# A nanobody interface with a C-GCAxxG-C-C family protein

The site posed a problem of mixed chemistry. Its helices presented alanine, valine and phenylalanine beside charged and amide side chains, with a loop at the amino terminus close by. A binder had to cover the nonpolar surface while accommodating the polar groups around it.

The target was a C-GCAxxG-C-C family protein from an uncultured Mailhella species, possibly one domain of it: MTSTSQRVHELYHGRNWNCAGTMLACLGEAFDTPVSRQTLHTVLRMHGAGGFHGPCGLVEGALIFIGIAGTARGLSDNEVESMSFRFAEAFRTRFGSLLCQELRPGGLSRPGPPHVCESLTVEAVDFTVNFMQNDLFAQADA

The starting binder was a nanobody of 114 residues: QVQLQESGGGLVQAGGSLRLSCAASGSTSNINGMGWYRQAPGKQREFVAISGSRLTIYAGSVKGRFTISRDNAKNTVYLQMNSLEPEDTAVYYCNVLINLVLYWGQGTQVTVSA

The two are predicted to dock like this:
Amino acid sequence: MTSTSQRVHELYHGRNWNCAGTMLACLGEAFDTPVSRQTLHTVLRMHGAGGFHGPCGLVEGALIFIGIAGTARGLSDNEVESMSFRFAEAFRTRFGSLLCQELRPGGLSRPGPPHVCESLTVEAVDFTVNFMQNDLFAQADA
Amino acid sequence: QVQLQESGGGLVQAGGSLRLSCAASGSTSNINGMGWYRQAPGKQREFVAISGSRLTIYAGSVKGRFTISRDNAKNTVYLQMNSLEPEDTAVYYCNVLINLVLYWGQGTQVTVSA
């Protein structure tokens, strides 16, 4: 077993992964939910819309996981969409933004390595795991 | 059908330790993770810890004091609670994630006296 901070550090500094891949991998490991190699390869360069500094990669990774886990649970497309909306809303409330340029320490000085957001990433993974338990994984009312 | 049985709660003085246990039985194929939440009187239920396959996550308020562990052969999760404070007083609920659906135990009372 490893801690969130140890795992994030390893992925950022040991593997040079981006925030989207790191979030997605951490969620898969926290909930023993396999994420395919193809899926991980597709997100490893999607942070901030490929360096455009738009959507936060942490949000992108979490939304992809909601899709994976929601589909695996047999949830409808509408249910997955609603959960994605609620996550984005909760994330923005907790962290202040959904945008890479607003969340990134030091702003948009250059396309940079994702590990400048390491502290934020640890907080975001912990937040997202708690969100998933209270929303995505909660039993539906009868 | 899934049943969860918590045990190990009780009364302890501040600074003391307790170890909670929770065993899952019934339809327990494909356990995705096990964890602990707690609820103090008049408060919302709050996250304590989760033990996934490769990742363990703690609430900030318990980091360094609480340790979660699992015995997968027994489908049992443990919470070792050290350096207990009166603020840790709550009903502690075990949960288990099975096929991505969360099941809850009935809870065990932990009371920490000053």
């Amino acid at each position: 077993m490893t801690s969130t901070s140890q795992r994030v550090h390893e992925l950022y500094h040991g593997r040079n992964w981006n925030c989207a891949g790191t979030m997605l991998a951490c969620l898969g490991e926290a909930f023993d939910t396999p994420v395919s190699r193809q899926t991980l390869h597709t997100v490893l360069r999607m942070h901030g819309a490929g360096g455009f500094h738009g959507p936060c990669g942490l949000v992108e990774g979490a939304l992809i996981f909601i899709g994976i886990a929601g589909t695996a649970r047999g949830l409808s497309d509408n249910e997955v969409e609603s959960m994605s909306f609620r996550f984005a809303e909760a994330f923005r409330t907790r962290f202040g933004s959904l945008l890479c340029q607003e969340l990134r320490p030091g702003g948009l000085s250059r396309p940079g390595p994702p590990h400048v957001c390491e502290s934020l990433t640890v907080e975001a993974v912990d937040f997202t795991v708690n969100f998933m338990q209270n929303d995505l994984f909660a039993q539906a009312d009868a | 059908q899934v049943q969860l049985q918590e045990s190990g709660g009780g009364l302890v003085q501040a600074g003391g330790s307790l170890r909670l246990s929770c065993a899952a039985s019934g339809s327990t194929s494909n356990i995705n993770g096990m964890g602990w939440y707690r609820q103090a009187p008049g408060k919302q239920r709050e996250f304590v810890a989760i033990s996934g396959s490769r990742l363990t996550i703690y609430a900030g308020s318990v980091k360094g004091r609480f340790t979660i562990s699992r015995d997968n052969a027994k489908n049992t999760v443990y919470l070792q609670m050290n350096s207990l404070e009166p603020e840790d007083t709550a009903v502690y609920y075990c949960n288990v994630l099975i096929n991505l659906v969360l099941y809850w135990g009935q809870g065990t009372q932990v009371t920490v006296s000053a």

Numbering ran sequentially along each chain, not by an antibody scheme. All structures and binding changes came from a model's predictions of the interface, and none was measured.

In the starting model, the binder's second recognition loop (CDR2) lay against the target's amino terminus and its Glu29 and Ala30. The CDR3 leucines met target residues including Phe31 and Phe137, while CDR1 and the framework added polar contacts. Each candidate was built on the baseline, the best design up to that point.

Candidate 1. With binder tyrosine 58 changed to lysine and tyrosine 103 to threonine, the predicted interaction was essentially unaffected. Old and new side chains alike only grazed the target, position 58 at Asp126 and position 103 at Gln139, suggesting that neither ring contributed much. Elsewhere, binder Asn95 gained a hydrogen bond to target Gln133, and binder Arg54 lost its packing against target Glu29. The starting design remained the baseline.

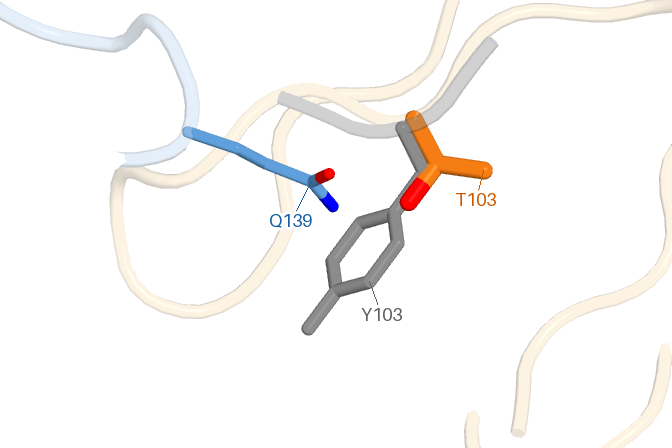
Tyrosine 103 to threonine beside target Gln139, with the old side chain gray, the new one orange and target residues blue. Each close-up shows one of several predicted models, with close polar atoms joined by dashes; the description keeps to bonds found in a majority of the models.

Candidate 2. Relative to the baseline, mutating binder asparagine 32 to glutamate and threonine 56 to alanine made the computed interaction far weaker. Asn32 had hydrogen bonded to the backbone of target Phe31 and Asp32, while Thr56 had rested on target Met1 and paired backbones with target Thr2. The discarded variant had no reliable pose. A carboxylate near target Asp32 may have been unfavourable, but the two mutations were not separated.

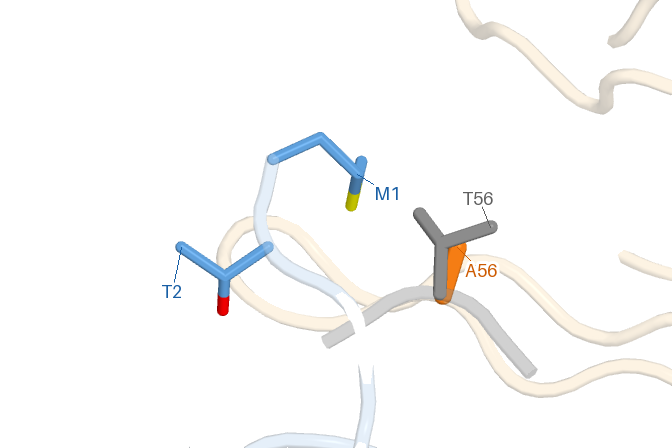
Threonine 56 to alanine, with target Met1 and Thr2.

Candidate 3. When binder serine 53 to arginine and leucine 55 to glycine were modelled, the complex was greatly destabilized, and the pair was dropped. Ser53 had hydrogen bonded to the backbone of target Glu29, and Leu55 had nestled among target Thr2, Arg7, Cys26, Glu29 and Ala30. Glycine presumably left that space empty, although the new geometry was uncertain and the arginine could also have contributed.

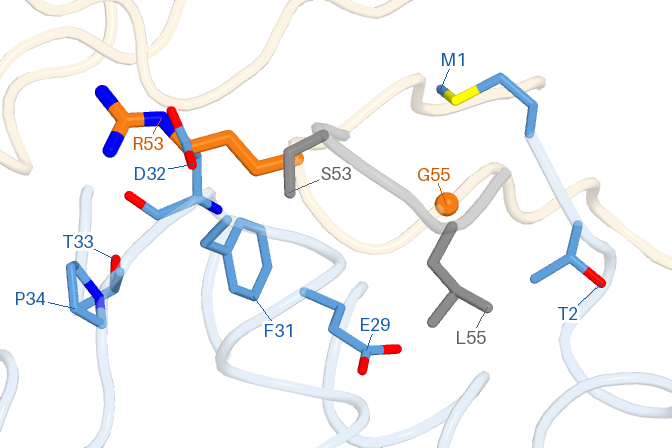
Leucine 55 to glycine and serine 53 to arginine, overlaid on the earlier pose near target Thr2, Glu29 and Asp32.

Candidate 4. The binder bearing glycine 33 to serine and serine 53 to lysine was predicted to stick better than the baseline. Gly33 had made no steady contact, whereas Ser33 brushed target Ala30 and Phe31. Lys53 gave up the serine's side-chain hydrogen bond but kept the backbone bond to target Glu29 and the packing against target Asp32. New contacts joined binder Ile50, Leu55 and Asn95 to target Val129, Ser3 and Gln133, respectively. A positive charge may have suited this acidic edge, or serine may have steadied CDR1. Neither could be credited alone, and both entered the baseline.

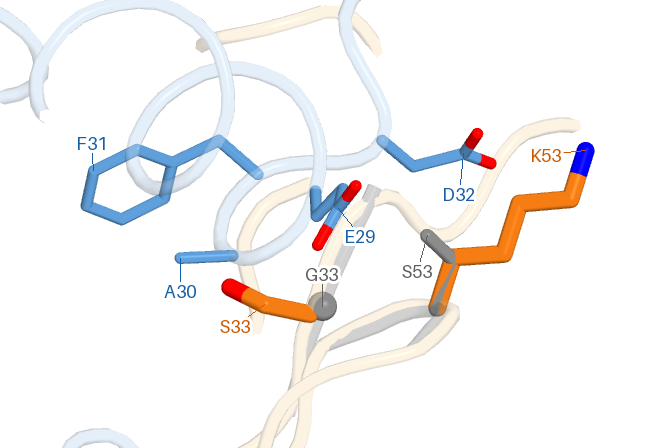
Serine 53 to lysine and glycine 33 to serine, with target Glu29, Ala30, Phe31 and Asp32.

Candidate 5. Carrying glycine 52 to methionine, the nanobody was expected to be a far weaker binder than the baseline. Gly52 had only skimmed the target, and methionine reached its Ala30 and Val129. Although binder Ser33 gained a hydrogen bond to target Gln133, binder Asn32 and Ile50 lost contacts with target Phe31, and binder Tyr37 lost its packing against Gln133. The added bulk apparently displaced its neighbours, and glycine was retained.

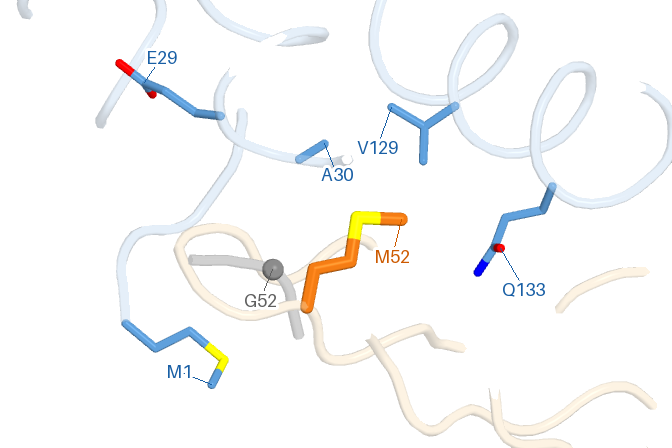
Glycine 52 to methionine among target Ala30, Val129 and Gln133.

Candidate 6. Binder isoleucine 57 to valine, when examined, improved predicted binding. The shorter side chain still lay against target Asp126 and Val129. Binder Tyr37 gained a hydrogen bond to the backbone of target Asn130, while binder Arg54 lost its packing against target Glu29. Removing one carbon may have let the framework settle against the helix while preserving a branched, nonpolar contact. Val57 was carried forward.

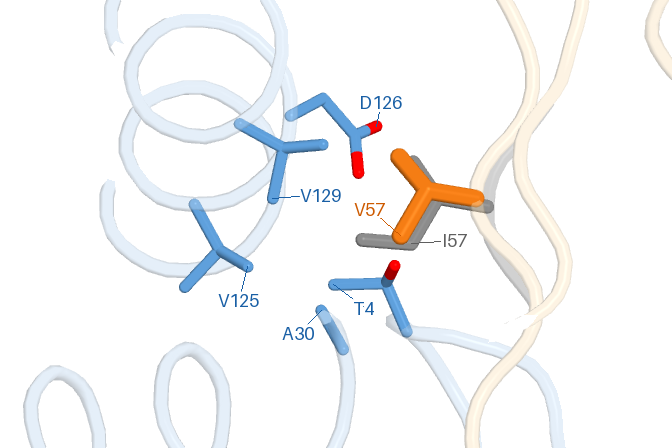
Isoleucine 57 to valine, with target Val125, Asp126 and Val129.

Candidate 7. With binder leucine 55 changed to serine and leucine 97 to arginine, the modelled interaction was strongly disfavoured. Leu55 had filled the space between the target's amino terminus and its Cys26, Glu29 and Ala30, while Leu97 had covered target Phe31 and Phe137. Polar replacements plausibly suited neither spot, but no dependable pose emerged to show this. Both leucines stayed.

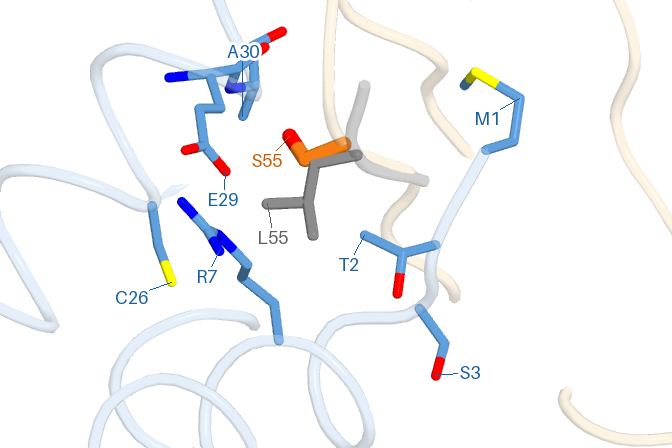
Leucine 55 to serine, overlaid on the earlier pose near target Arg7, Cys26, Glu29 and Ala30.

Candidate 8. Relative to the baseline, binder serine 51 to threonine made the predicted interaction neither clearly stronger nor weaker. Both residues lightly touched target Met1, and threonine also brushed target Ala30. Binder Ser33 gained packing against target Phe31 without evident benefit, and the baseline stood.

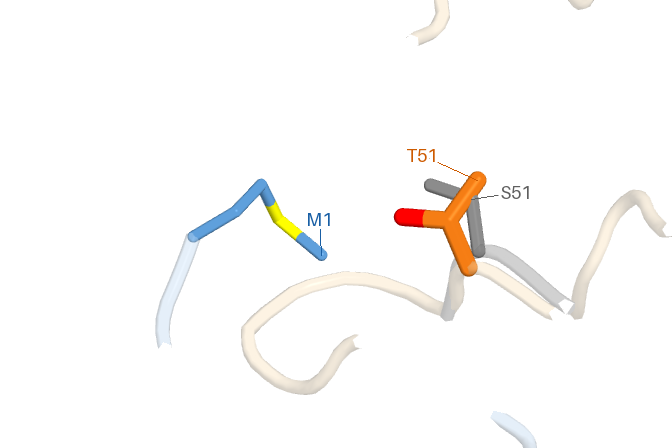
Serine 51 to threonine beside target Met1.

Candidate 9. When binder leucine 55 to glycine was modelled alone, the complex was severely destabilized and could not be placed with confidence. The leucine had contacted target Thr2, Ser3, Arg7, Cys26, Glu29 and Ala30. Lost packing, perhaps with added loop flexibility, was the likely cause, and would have sufficed to explain candidate 3. The mutation was rejected.

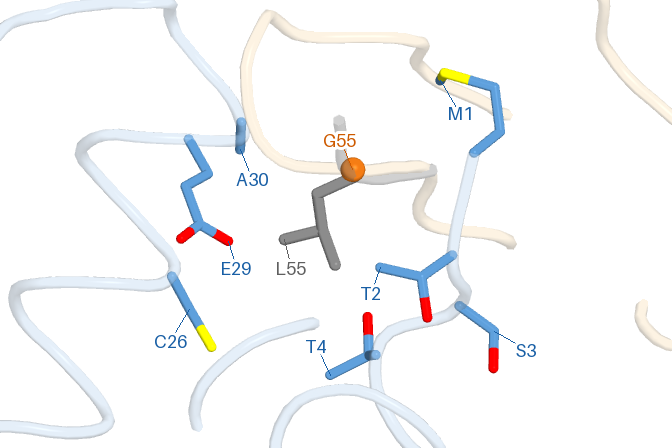
Leucine 55 to glycine, overlaid on the earlier pose near target Thr2, Ser3, Cys26 and Ala30.

Candidate 10. The binder bearing serine 33 to histidine and leucine 55 to glycine was predicted to stick far worse than the baseline. Ser33 had made only glancing contact with target Ala30 and Phe31, and a larger residue there did not compensate for the missing leucine. No trustworthy pose showed what histidine itself did, and the pair was set aside.

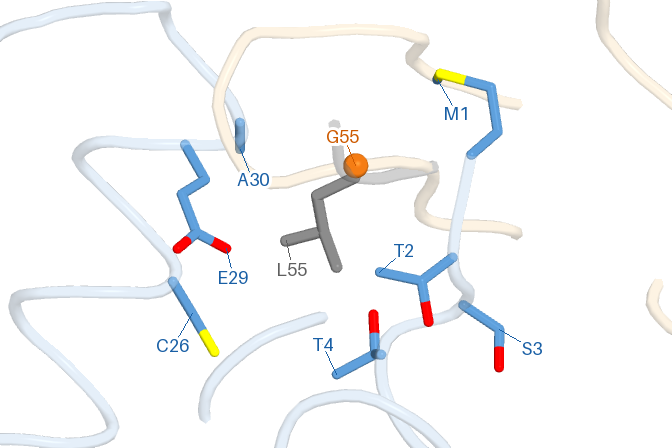
Leucine 55 to glycine in this double variant, overlaid on the earlier pose near target Cys26, Glu29 and Ala30.

Candidate 11. Carrying serine 33 to proline and glycine 52 to methionine, the nanobody was expected to bind much more weakly. Both original residues had lain lightly against target Ala30, and the new contacts could not be established. Methionine had already been costly alone, so the role of proline's rigid backbone remained unknown. Neither was kept.

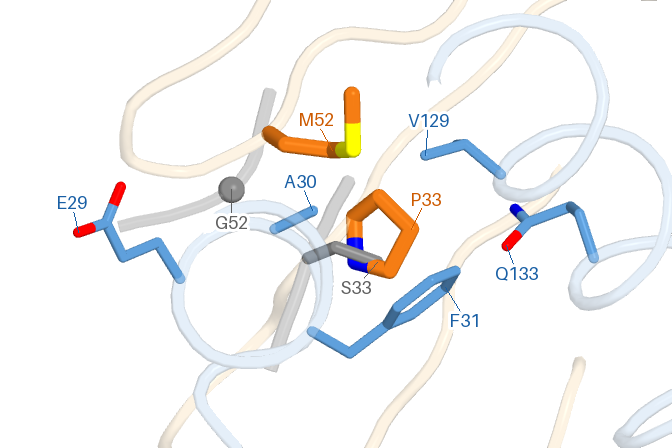
Glycine 52 to methionine and serine 33 to proline, with target Ala30, Phe31, Val129 and Gln133.

Candidate 12. Binder serine 51 to phenylalanine, when examined, left predicted binding about level. The ring turned a light touch on target Met1 into packing. Binder Arg54 gained a salt bridge to target Glu29 but also approached the like charge of target Arg7. Covering a possibly mobile chain end may have been worth little, and Ser51 stayed.

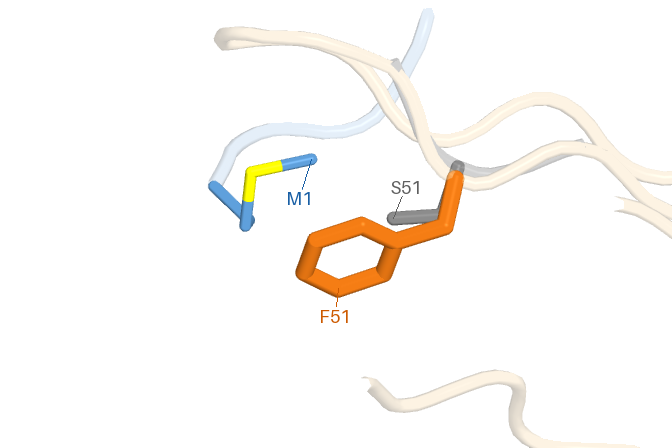
Serine 51 to phenylalanine beside target Met1.

Candidate 13. With binder arginine 54 changed to glutamate, the computed interaction was largely unaffected. The backbone hydrogen bond to target Thr2 survived, although the new carboxylate sat near target Glu29. Tolerance of a charge reversal suggested that this position acted mainly through its backbone. The baseline kept arginine.

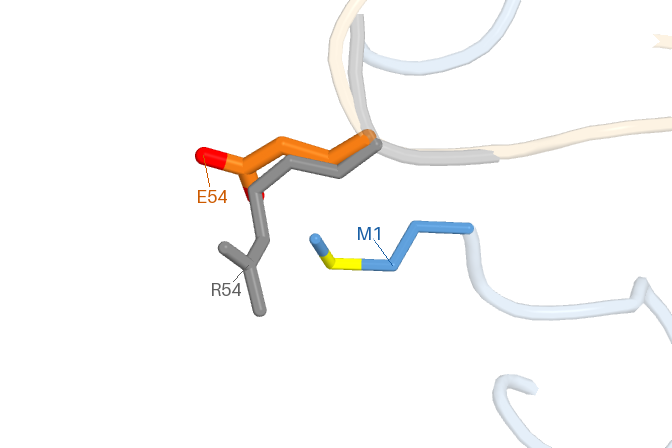
Arginine 54 to glutamate, with target Met1.

Candidate 14. Relative to the baseline, binder leucine 55 to arginine and leucine 100 to phenylalanine made the predicted interaction far weaker. Leu100 had leaned on target Ala72, Arg73 and Phe137, with a hydrogen bond from its backbone to Arg73. Arginine at position 55 would have brought charge into a closely packed spot near target Arg7. With no reliable pose and two mutations together, the phenylalanine could not be judged, and both were dropped.

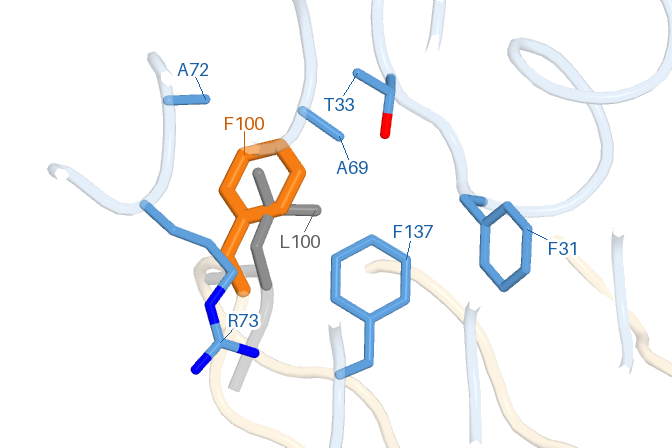
Leucine 100 to phenylalanine among target Phe31, Ala72, Arg73 and Phe137.

Candidate 15. When binder asparagine 32 to tyrosine and leucine 100 to glycine were modelled, the complex was heavily destabilized and its arrangement became uncertain. The pair removed both the amide that had bonded to the backbone of target Phe31 and Asp32 and the side chain that had met target Phe137. Either loss could have been responsible, and the baseline held.

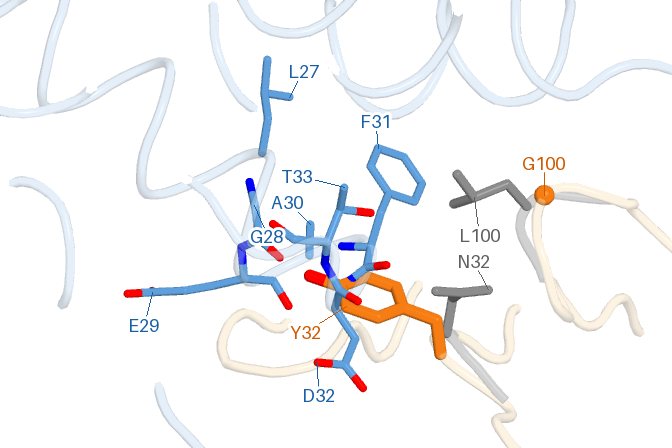
Leucine 100 to glycine and asparagine 32 to tyrosine, overlaid on the earlier pose near target Phe31, Asp32 and Thr33.

Candidate 16. The binder bearing asparagine 32 to tyrosine and leucine 100 to valine was predicted to stick far worse than the baseline. Keeping a nonpolar residue at the position that had faced target Arg73 and Phe137 did not restore a credible pose. Suspicion fell on the shared tyrosine, though valine might also have been too short. Neither mutation was adopted.

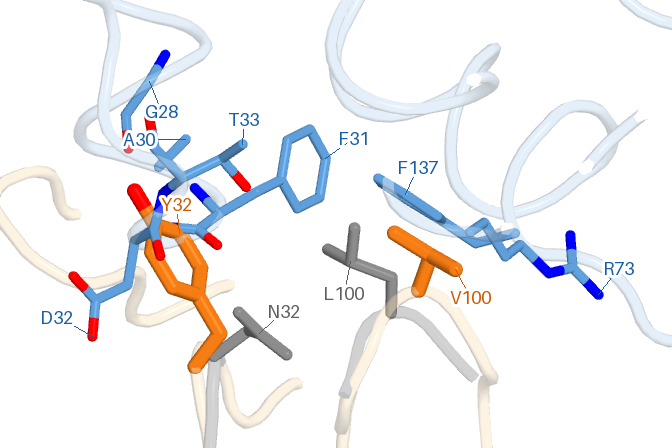
Leucine 100 to valine and asparagine 32 to tyrosine, overlaid on the earlier pose near target Phe31, Asp32, Arg73 and Phe137.

Candidate 17. Carrying threonine 56 to isoleucine, the nanobody was expected to bind much like the baseline. Isoleucine lost the hydroxyl's hydrogen bond to target Thr2 but kept the packing against target Met1 and the backbone bonds to target Thr2 and Thr4. Binder Arg54 gained a salt bridge to target Glu29 while nearing target Arg7. The hydroxyl seemed dispensable, but the baseline was unchanged.

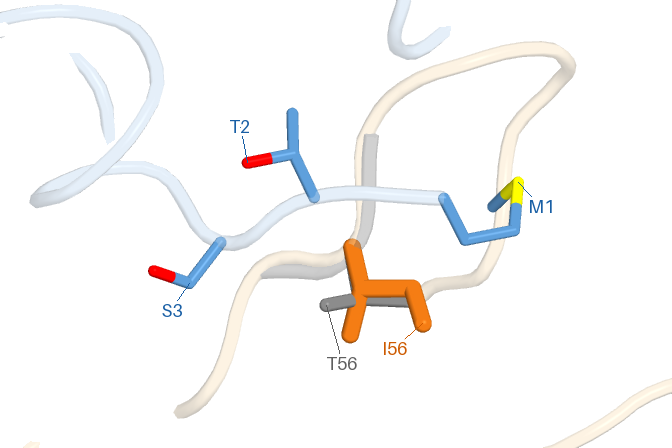
Threonine 56 to isoleucine, with target Met1, Thr2 and Ser3.

The best design overall combined glycine 33 to serine, serine 53 to lysine and isoleucine 57 to valine. Its interface was modelled with confidence, and its predicted binding was far better than that of the start.

Its sequence was: QVQLQESGGGLVQAGGSLRLSCAASGSTSNINSMGWYRQAPGKQREFVAISGKRLTVYAGSVKGRFTISRDNAKNTVYLQMNSLEPEDTAVYYCNVLINLVLYWGQGTQVTVSA

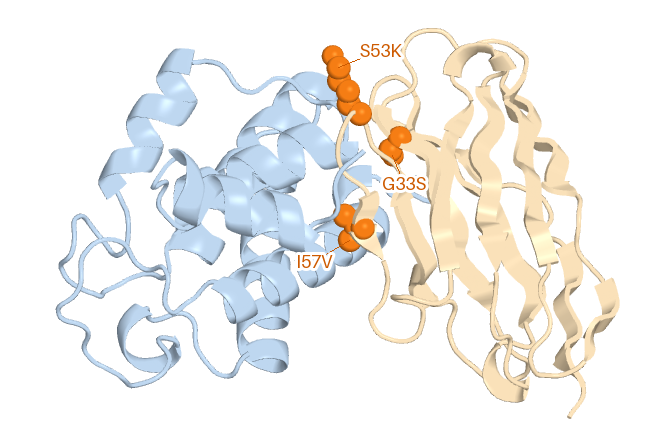
The whole final complex, with the target pale blue, the binder pale orange and side chains that differ from the start as orange spheres.

The predictions most clearly favoured leucine at binder position 55, between the target's amino terminus and the helix bearing its Cys26 and Ala30. Every variant lacking it fared far worse, although only glycine was tested alone. Nearby in the binder, they preferred glycine over methionine at 52, valine over isoleucine at 57, and Ser33 with Lys53 as a pair. Positions 54 and 56 appeared to work mainly through backbone hydrogen bonds and, like 51, 58 and 103, tolerated the replacements tried.

The favoured design also kept binder Asn32 as an amide partner for the target backbone, and binder Leu97, Leu100 and Leu102 as nonpolar cover around target Phe137. Evidence for positions 32, 97 and 100 came only from paired mutations. Leu102 went untested, as did the polar links from binder Tyr37, Lys63 and Asn95 to target Asn130, Asp126 and Gln133. The predictions argued for avoiding bulk at binder position 52 and small or charged residues at 55, and for caution in replacing Asn32 or the CDR3 leucines.